The target is the bacterial HicB-like antitoxin of a toxin-antitoxin system.

Target sequence: MIAVYPVILTCTHDDKDTYLIEIPDLNGMTEGHGLADAIHMARDYIGCYCYDKENADIPASSSINDIDVSKGMFYEDGVSDITLVDVDIDSYRKKMENRSVRRNVSIPFWLNEAAEEHHINVSKVLQEALKQKLNMA

Starting binder sequence: MRELVEAKAKELAPYFDGISASAFLDEMFEMREENGLASDDPEENPAFVDLAMEVYREEVLLHAARLRARRAGEPQ

Folding the sequences together gives this model.
């Protein structure tokens, strides 16, 4: 499923080229530095909002012509424009399902030193050992 | 749980110079794991994500307020 939402981009003209971003249909907000980063951050927000929802529960998008930019949350913060941003929700769901989870583990000091000396990727070894213990390929 | 999410967000505040929603969410999942609060209940993960995204939005509002205060010449 590909979702498309209108996104309000407000250029603040500060020393970091900050854009404040509003996604009205999601009550969403983010920020970026420079226009390209702002669009990337908007897409990332939409993906994070939608990935754990069923398709039927994903909010309907408004027409861009129904959004009043002058009523946007950040209108007083700079110069506002509106655009459409698309996200492949199914690709984002796969990304979130396959992300690594960081875990803190304790191992004996001598074992840690040996692993470092031999340039062993401890994270990869842990994953392989867990897969083998769980009888997975 | 909200108190832990807000505390973690305040810890991240000095590094909030354009943190993405996904990076913020990764930090929140890590914080939950470190505190032993992860759940096998599939309904609790969506609720946790909703809470994290709400706090993320509040941090964006705080950044916007700081930018607004600088334009007005107010001390921070």
């Amino acid at each position: 499923m590909i979702a498309v939402y209108p996104v309000i981009l407000t250029c603040t003209h500060d020393d970091k080229d900050t854009y404040l971003i509003e996604i009205p249909d999601l009550n969403g907000m983010t920020e970026g530095h420079g226009l390209a980063d702002a669009i990337h951050m908007a897409r990332d927000y939409i993906g994070c909002y939608c990935y754990d929802k069923e398709n039927a529960d994903i909010p309907a998008s408004s027409s861009i012509n129904d959004i009043d930019v002058s009523k946007g949350m950040f209108y007083e913060d700079g110069v506002s424009d509106i655009t459409l941003v698309d996200v492949d929700i199914d690709s984002y769901r796969k990304k979130m399902e396959n992300r690594s989870v960081r875990r803190n583990v304790s191992i004996p000091f001598w074992l840690n030193e040996a692993a470092e000396e031999h340039h062993i990727n401890v994270s990869k070894v842990l994953q392989e050992a867990l897969k083998q213990k769980l009888n997975m390929a | 749980m909200r108190e832990l999410v807000e505390a973690k967000a305040k810890e991240l505040a000095p590094y909030f110079d354009g943190i993405s929603a996904s990076a913020f969410l990764d930090e929140m999942f890590e914080m939950r794991e470190e505190n032993g609060l992860a759940s096998d209940d599939p309904e609790e993960n969506p609720a946790f994500v909703d809470l994290a995204m709400e706090v993320y939005r509040e941090e964006v509002l705080l950044h916007a307020a700081r930018l607004r205060a600088r334009r007005a010449g107010e001390p921070q």

All structures and changes in binding described here are computed predictions, and none has been measured.

The first mutant, L61F in the binder's third helix, leaves predicted binding about where it starts. The leucine rests against target M29, M73 and F74, whereas the phenylalanine keeps only M29. A larger hydrophobic side chain does not necessarily cover more of a hydrophobic patch, and the rigid ring may fit this one less closely. The starting design remains the incumbent.

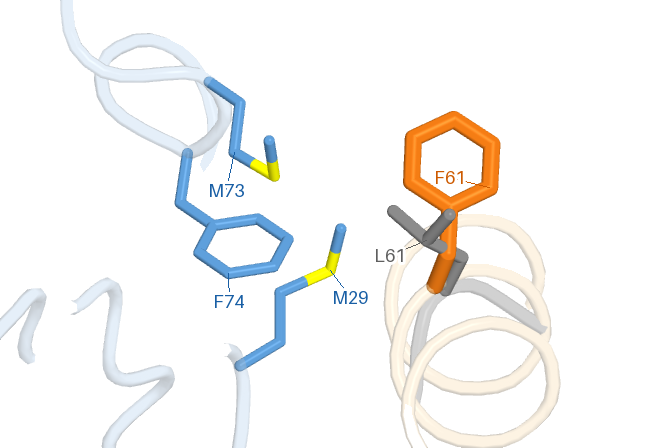
L61F beside target M29, M73 and F74, with the old side chain in gray, the new one in orange and target residues in blue. Here and below, any dashes link polar atoms that lie close in one sampled model; the description keeps to bonds found in a majority of the models.

S22K, in helix 2, is predicted to be tolerated, with no clear gain. The serine hydrogen-bonds to target D44 through both its backbone and its side chain. Lysine keeps the backbone bond, gives up the other and lies against target C48, K95 and M96. The added surface plausibly makes up for the lost bond. The incumbent keeps S22.

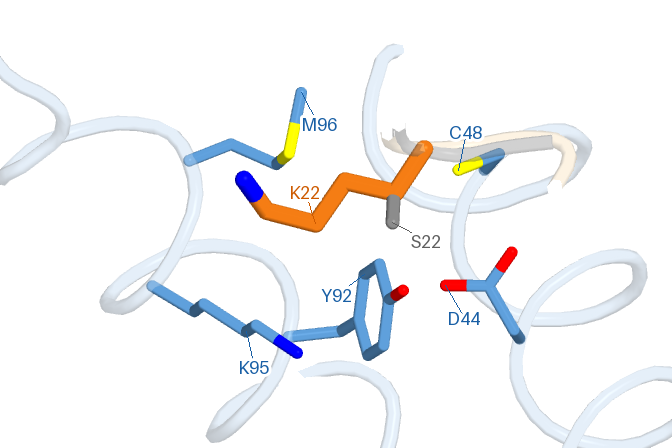
S22K with target D44, C48, Y92, K95 and M96.

With V49K, in helix 3, predicted affinity rises. Valine touches only target Y51. Lysine keeps that contact, hydrogen-bonds to the backbone of target C48 and Y49, and forms a salt bridge with target D52. Its long chain ends in an amine that suits both backbone carbonyls and a carboxylate, which appears to outweigh the nearby positive charge of target K53. Elsewhere, binder R57 gains a hydrogen bond and packing with target Y45, and binder R68 settles against target D77. This mutant becomes the incumbent.

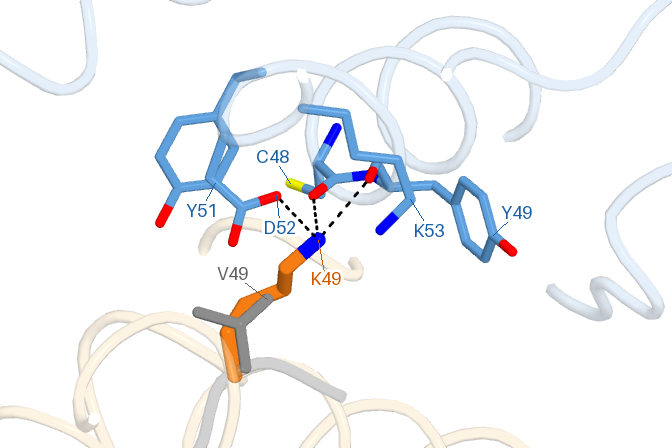
V49K with target C48, Y49, Y51, D52 and K53.

D17V, in a binder loop, ranks level with the new incumbent. The aspartate has a salt bridge to target K16 and hydrogen bonds to target H33, but also sits near the negative charge of target E31. Valine only grazes E31 and H33. Relief of that repulsion, along with a new salt bridge from binder R70 to target D15, may offset the lost bonds. D17 stays.

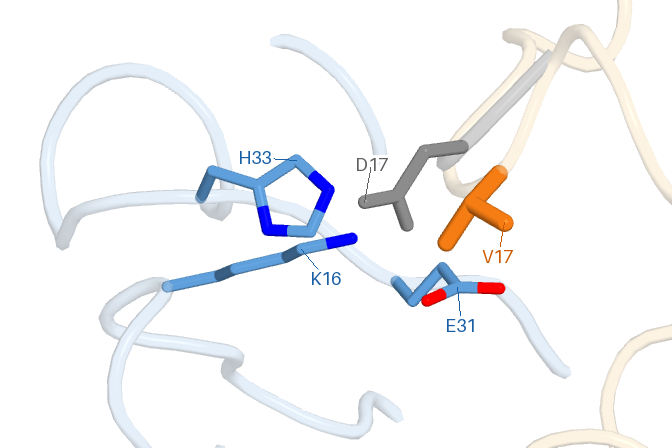
D17V with target K16, E31 and H33.

The double mutant I19A/K49L gives a predicted loss. Binder loop residue 19 has little contact with the target as either isoleucine or alanine. Leucine at 49 still lies against target Y51 and D52, but cannot make the lysine's salt bridge or hydrogen bonds. The backbone bond from binder D17 to target H33 also disappears. Losing the amine is the likeliest cause, though the two mutations are not separated. Neither is kept.

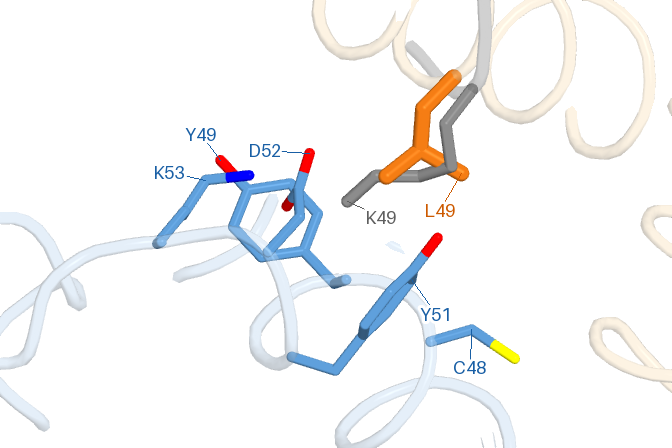
K49L with target C48, Y49, Y51, D52 and K53.

For E33D/K49Y, predicted binding is weaker than the incumbent's. In helix 2, binder E33 touches target R102, while the shorter aspartate finds no lasting partner. The new tyrosine hydrogen-bonds to the backbone of target C48 but loses the lysine's other interactions, including the bridge to target D52. Binder M53 also comes away from target C48 and Y49. This suggests that a hydrogen-bond donor alone cannot replace the lysine, although E33D may share the blame. The incumbent stands.

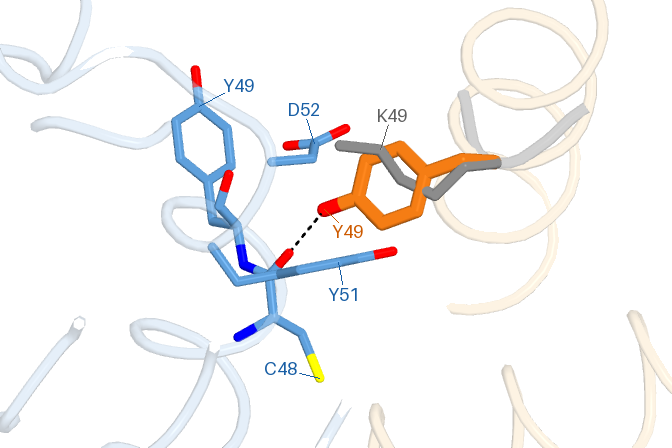
K49Y, with the old binder laid onto the new pose, beside target C48, Y49, Y51 and D52.

R57K/A64V, both in helix 3, makes no appreciable difference to predicted affinity. Lysine at 57 stays against target M29 and Y45, loses contact with target G28, and trades the hydrogen bond to Y45 for one to the backbone of target N27. Valine at 64 meets target L20 and F74, just as alanine does. Both changes largely preserve the local chemistry, which probably explains the tie. Neither is carried forward.

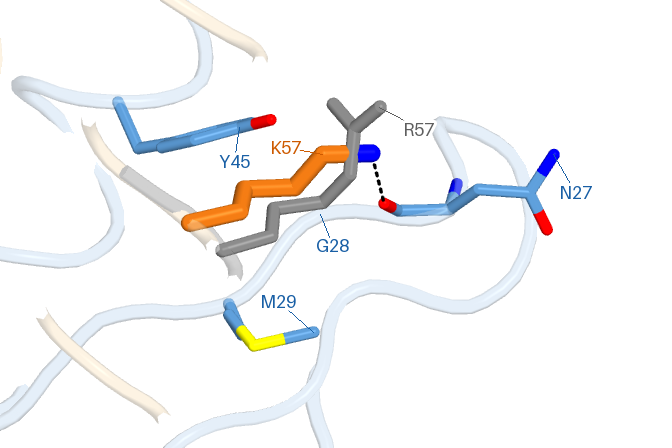
R57K with target N27, G28, M29 and Y45.

Further along helix 3, H63G/R71K is predicted to be tolerated. Glycine removes the histidine's hydrogen bond and packing with target E31. At 71, hydrogen bonding moves from the backbone of target E76 and D77 to that of target T12. Other contacts shift as well: the backbone of binder G18 bonds to target E31 and binder L67 reaches target T12 and D14, while binder D17 and R57 lose bonds to target H33 and Y45, respectively. Gains and losses seem to cancel, and the incumbent is unchanged.

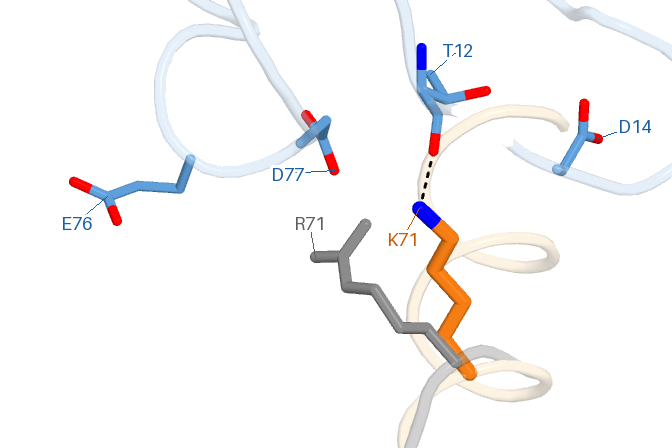
R71K with target T12, D14, E76 and D77.

E33W/R57H ranks about the same as the incumbent. Tryptophan leans on target R103, where the glutamate touched target R102. Histidine preserves the arginine's contacts with target M29 and Y45, including the hydrogen bond to Y45, so it may be an adequate substitute. Binder M53 loses target C48 and Y49 here too, suggesting that this loss alone does not explain the E33D/K49Y result. The binder keeps E33 and R57.

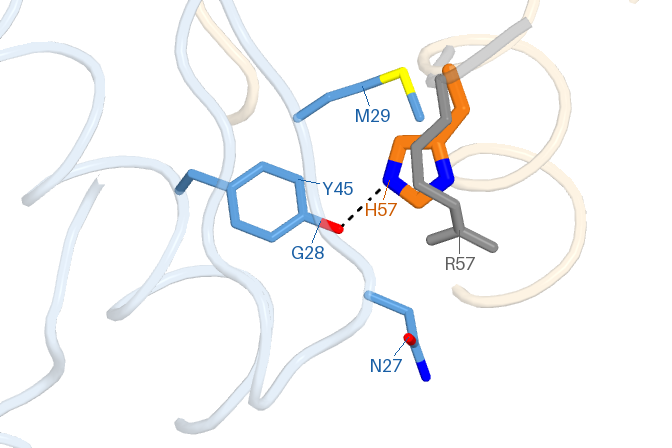
R57H with target N27, G28, M29 and Y45.

The loop mutations D17Q/S20R leave predicted binding essentially unchanged. Glutamine replaces the salt bridge to target K16 with a hydrogen bond and loses target H33, but no longer puts a negative charge beside target E31. Arginine at 20 keeps the serine's contact with target M41 and reaches target D44 without forming a salt bridge. The exchange looks roughly even, and the pair is not retained.

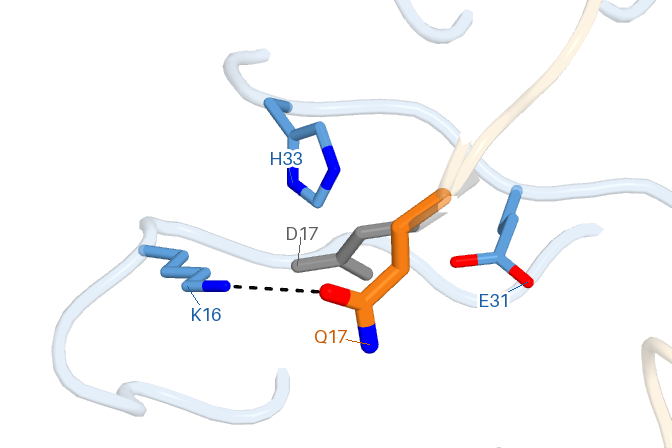
D17Q with target K16, E31 and H33.

P46R, early in helix 3, is predicted to be advantageous. Proline only brushes target D52, whereas arginine lies against it. No salt bridge is modelled for the arginine, but extra positive charge near this aspartate, already paired with binder K49, plausibly helps. The gain comes even though binder D50 now sits near the like charge of target D52. The incumbent is now P46R/V49K.

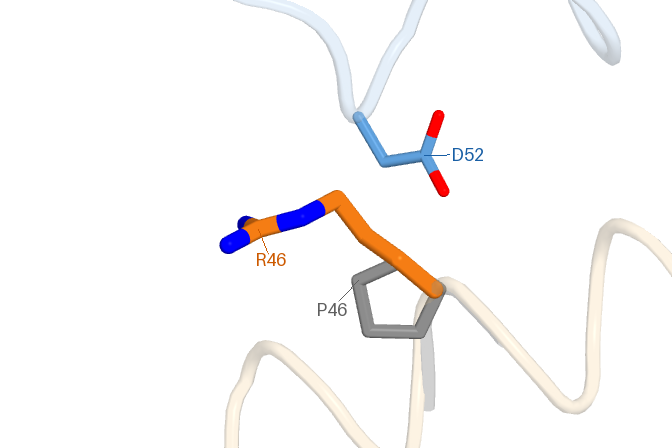
P46R with target D52.

With D50P, a turn further along that helix, predicted affinity falls. Proline removes the repulsion with target D52 and makes no stable contact itself. Binder R46 loses its hold on D52, although binder K49 moves against that residue and binder E30 and E33 gain salt bridges to target R102 and R103. These contacts do not readily explain the loss. A likely cause is that proline, lacking a backbone NH, disturbs the helix presenting R46 and K49. D50 stays.

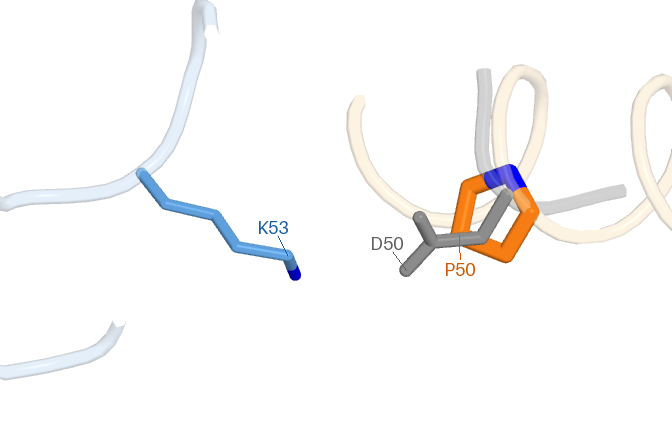
D50P with target K53.

I19M/H63L ranks higher than the incumbent. Methionine at 19 only skims target E31 and M41. Leucine at 63 stays against target E31 but gives up the histidine's hydrogen bond. Meanwhile, the backbone of binder G18 bonds to E31, and binder R70 forms a salt bridge with target D15. Each of those has also appeared in a neutral mutant, so the contacts leave the gain partly unexplained, and neither mutation can be credited alone. Both join the incumbent.

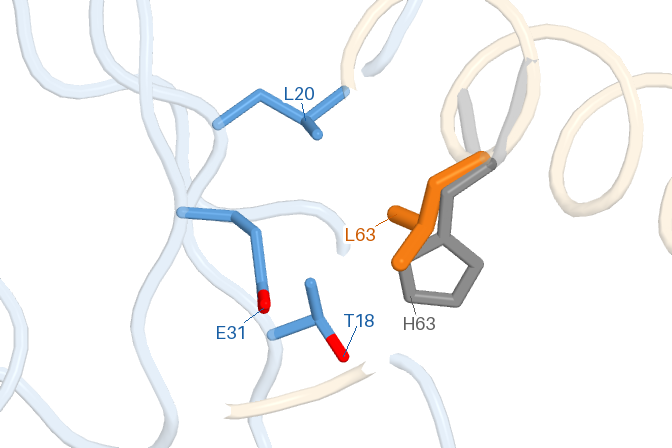
H63L with target T18, L20 and E31.

On this background, D17V brings neither a predicted gain nor a loss. Valine drops the salt bridge to target K16, swaps the hydrogen bond with target H33 for nonpolar contact, and removes the repulsion with target E31. Binder S22 gains a hydrogen bond to target K95, and binder R71 rests against target D77. Again the aspartate's bonds appear replaceable, but the incumbent keeps it.

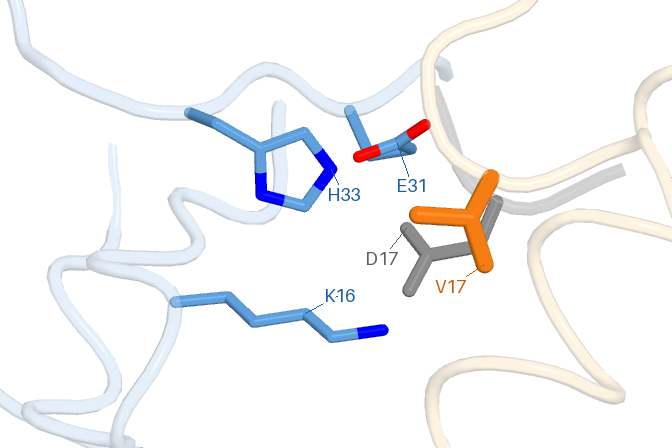
D17V on the updated binder, with target K16, E31 and H33.

R70H, near the end of helix 3, ranks alongside the incumbent. The arginine's salt bridge to target D15 goes, and histidine finds no consistent partner. Binder D26 gains packing with target R99, while binder R57 loses a bond to the backbone of target N27. The D15 bridge therefore seems to contribute little, as is common for salt bridges exposed to water. R70 is retained.

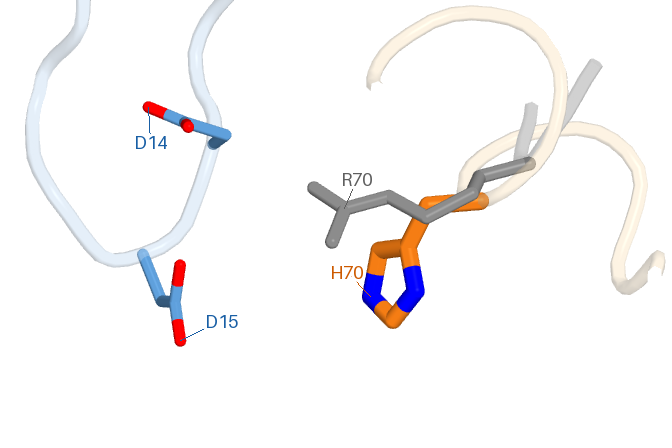
R70H with target D14 and D15.

For F29E, in helix 2, predicted affinity holds steady. The phenylalanine makes only glancing contact with target Y51 and R99, and the glutamate forms no lasting interaction despite the target arginines nearby. Binder K49 and R71 gain packing with target D52 and D77, respectively. Such a drastic substitution having so little effect suggests that position 29 is peripheral here. The mutation is not kept.

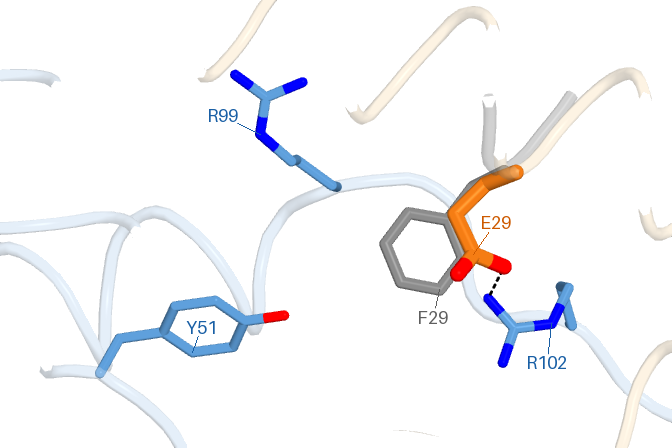
F29E with target Y51, R99 and R102.

The best design of the series is I19M/P46R/V49K/H63L. It ranks far higher than the start, and its interface is predicted with confidence.

Final binder sequence: MRELVEAKAKELAPYFDGMSASAFLDEMFEMREENGLASDDPEENRAFKDLAMEVYREEVLLLAARLRARRAGEPQ

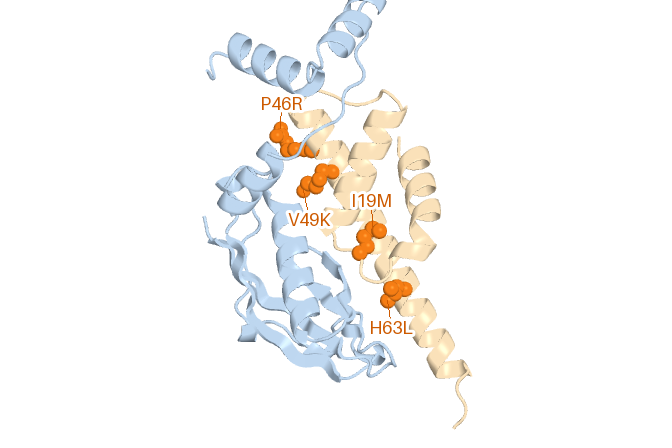
The final complex, with the target in pale blue, the binder in pale orange and the side chains of I19M, P46R, V49K and H63L as orange spheres.

What the predictions favor most clearly is long, positively charged side chains early in helix 3, facing target D52. Binder position 49 does best with lysine, which pairs with D52 and bonds to the backbone of target C48 and Y49, and position 46 does better with arginine than with proline. Binder M19 and L63 are favored as a pair.

The rest of the modelled interface is mixed, and many of its positions are never varied. Binder M53, Y56, R57, V60, L61 and A64 supply nonpolar surface across target Y45, M29, T30, L20 and F74, with Y56 and R57 adding hydrogen bonds. The backbone of binder A21 and S22 bonds to target D44. Around these, acidic binder D26 and E34 meet target R99 and R102, and basic binder R68 meets target D77.

The predictions tolerate the substitutions tried at binder positions 17, 20, 22, 29, 57, 61, 64, 70 and 71, but reward none of them. They argue against proline at 50, within the helix, and against an uncharged side chain at 49, though leucine and tyrosine there are seen only alongside a second mutation.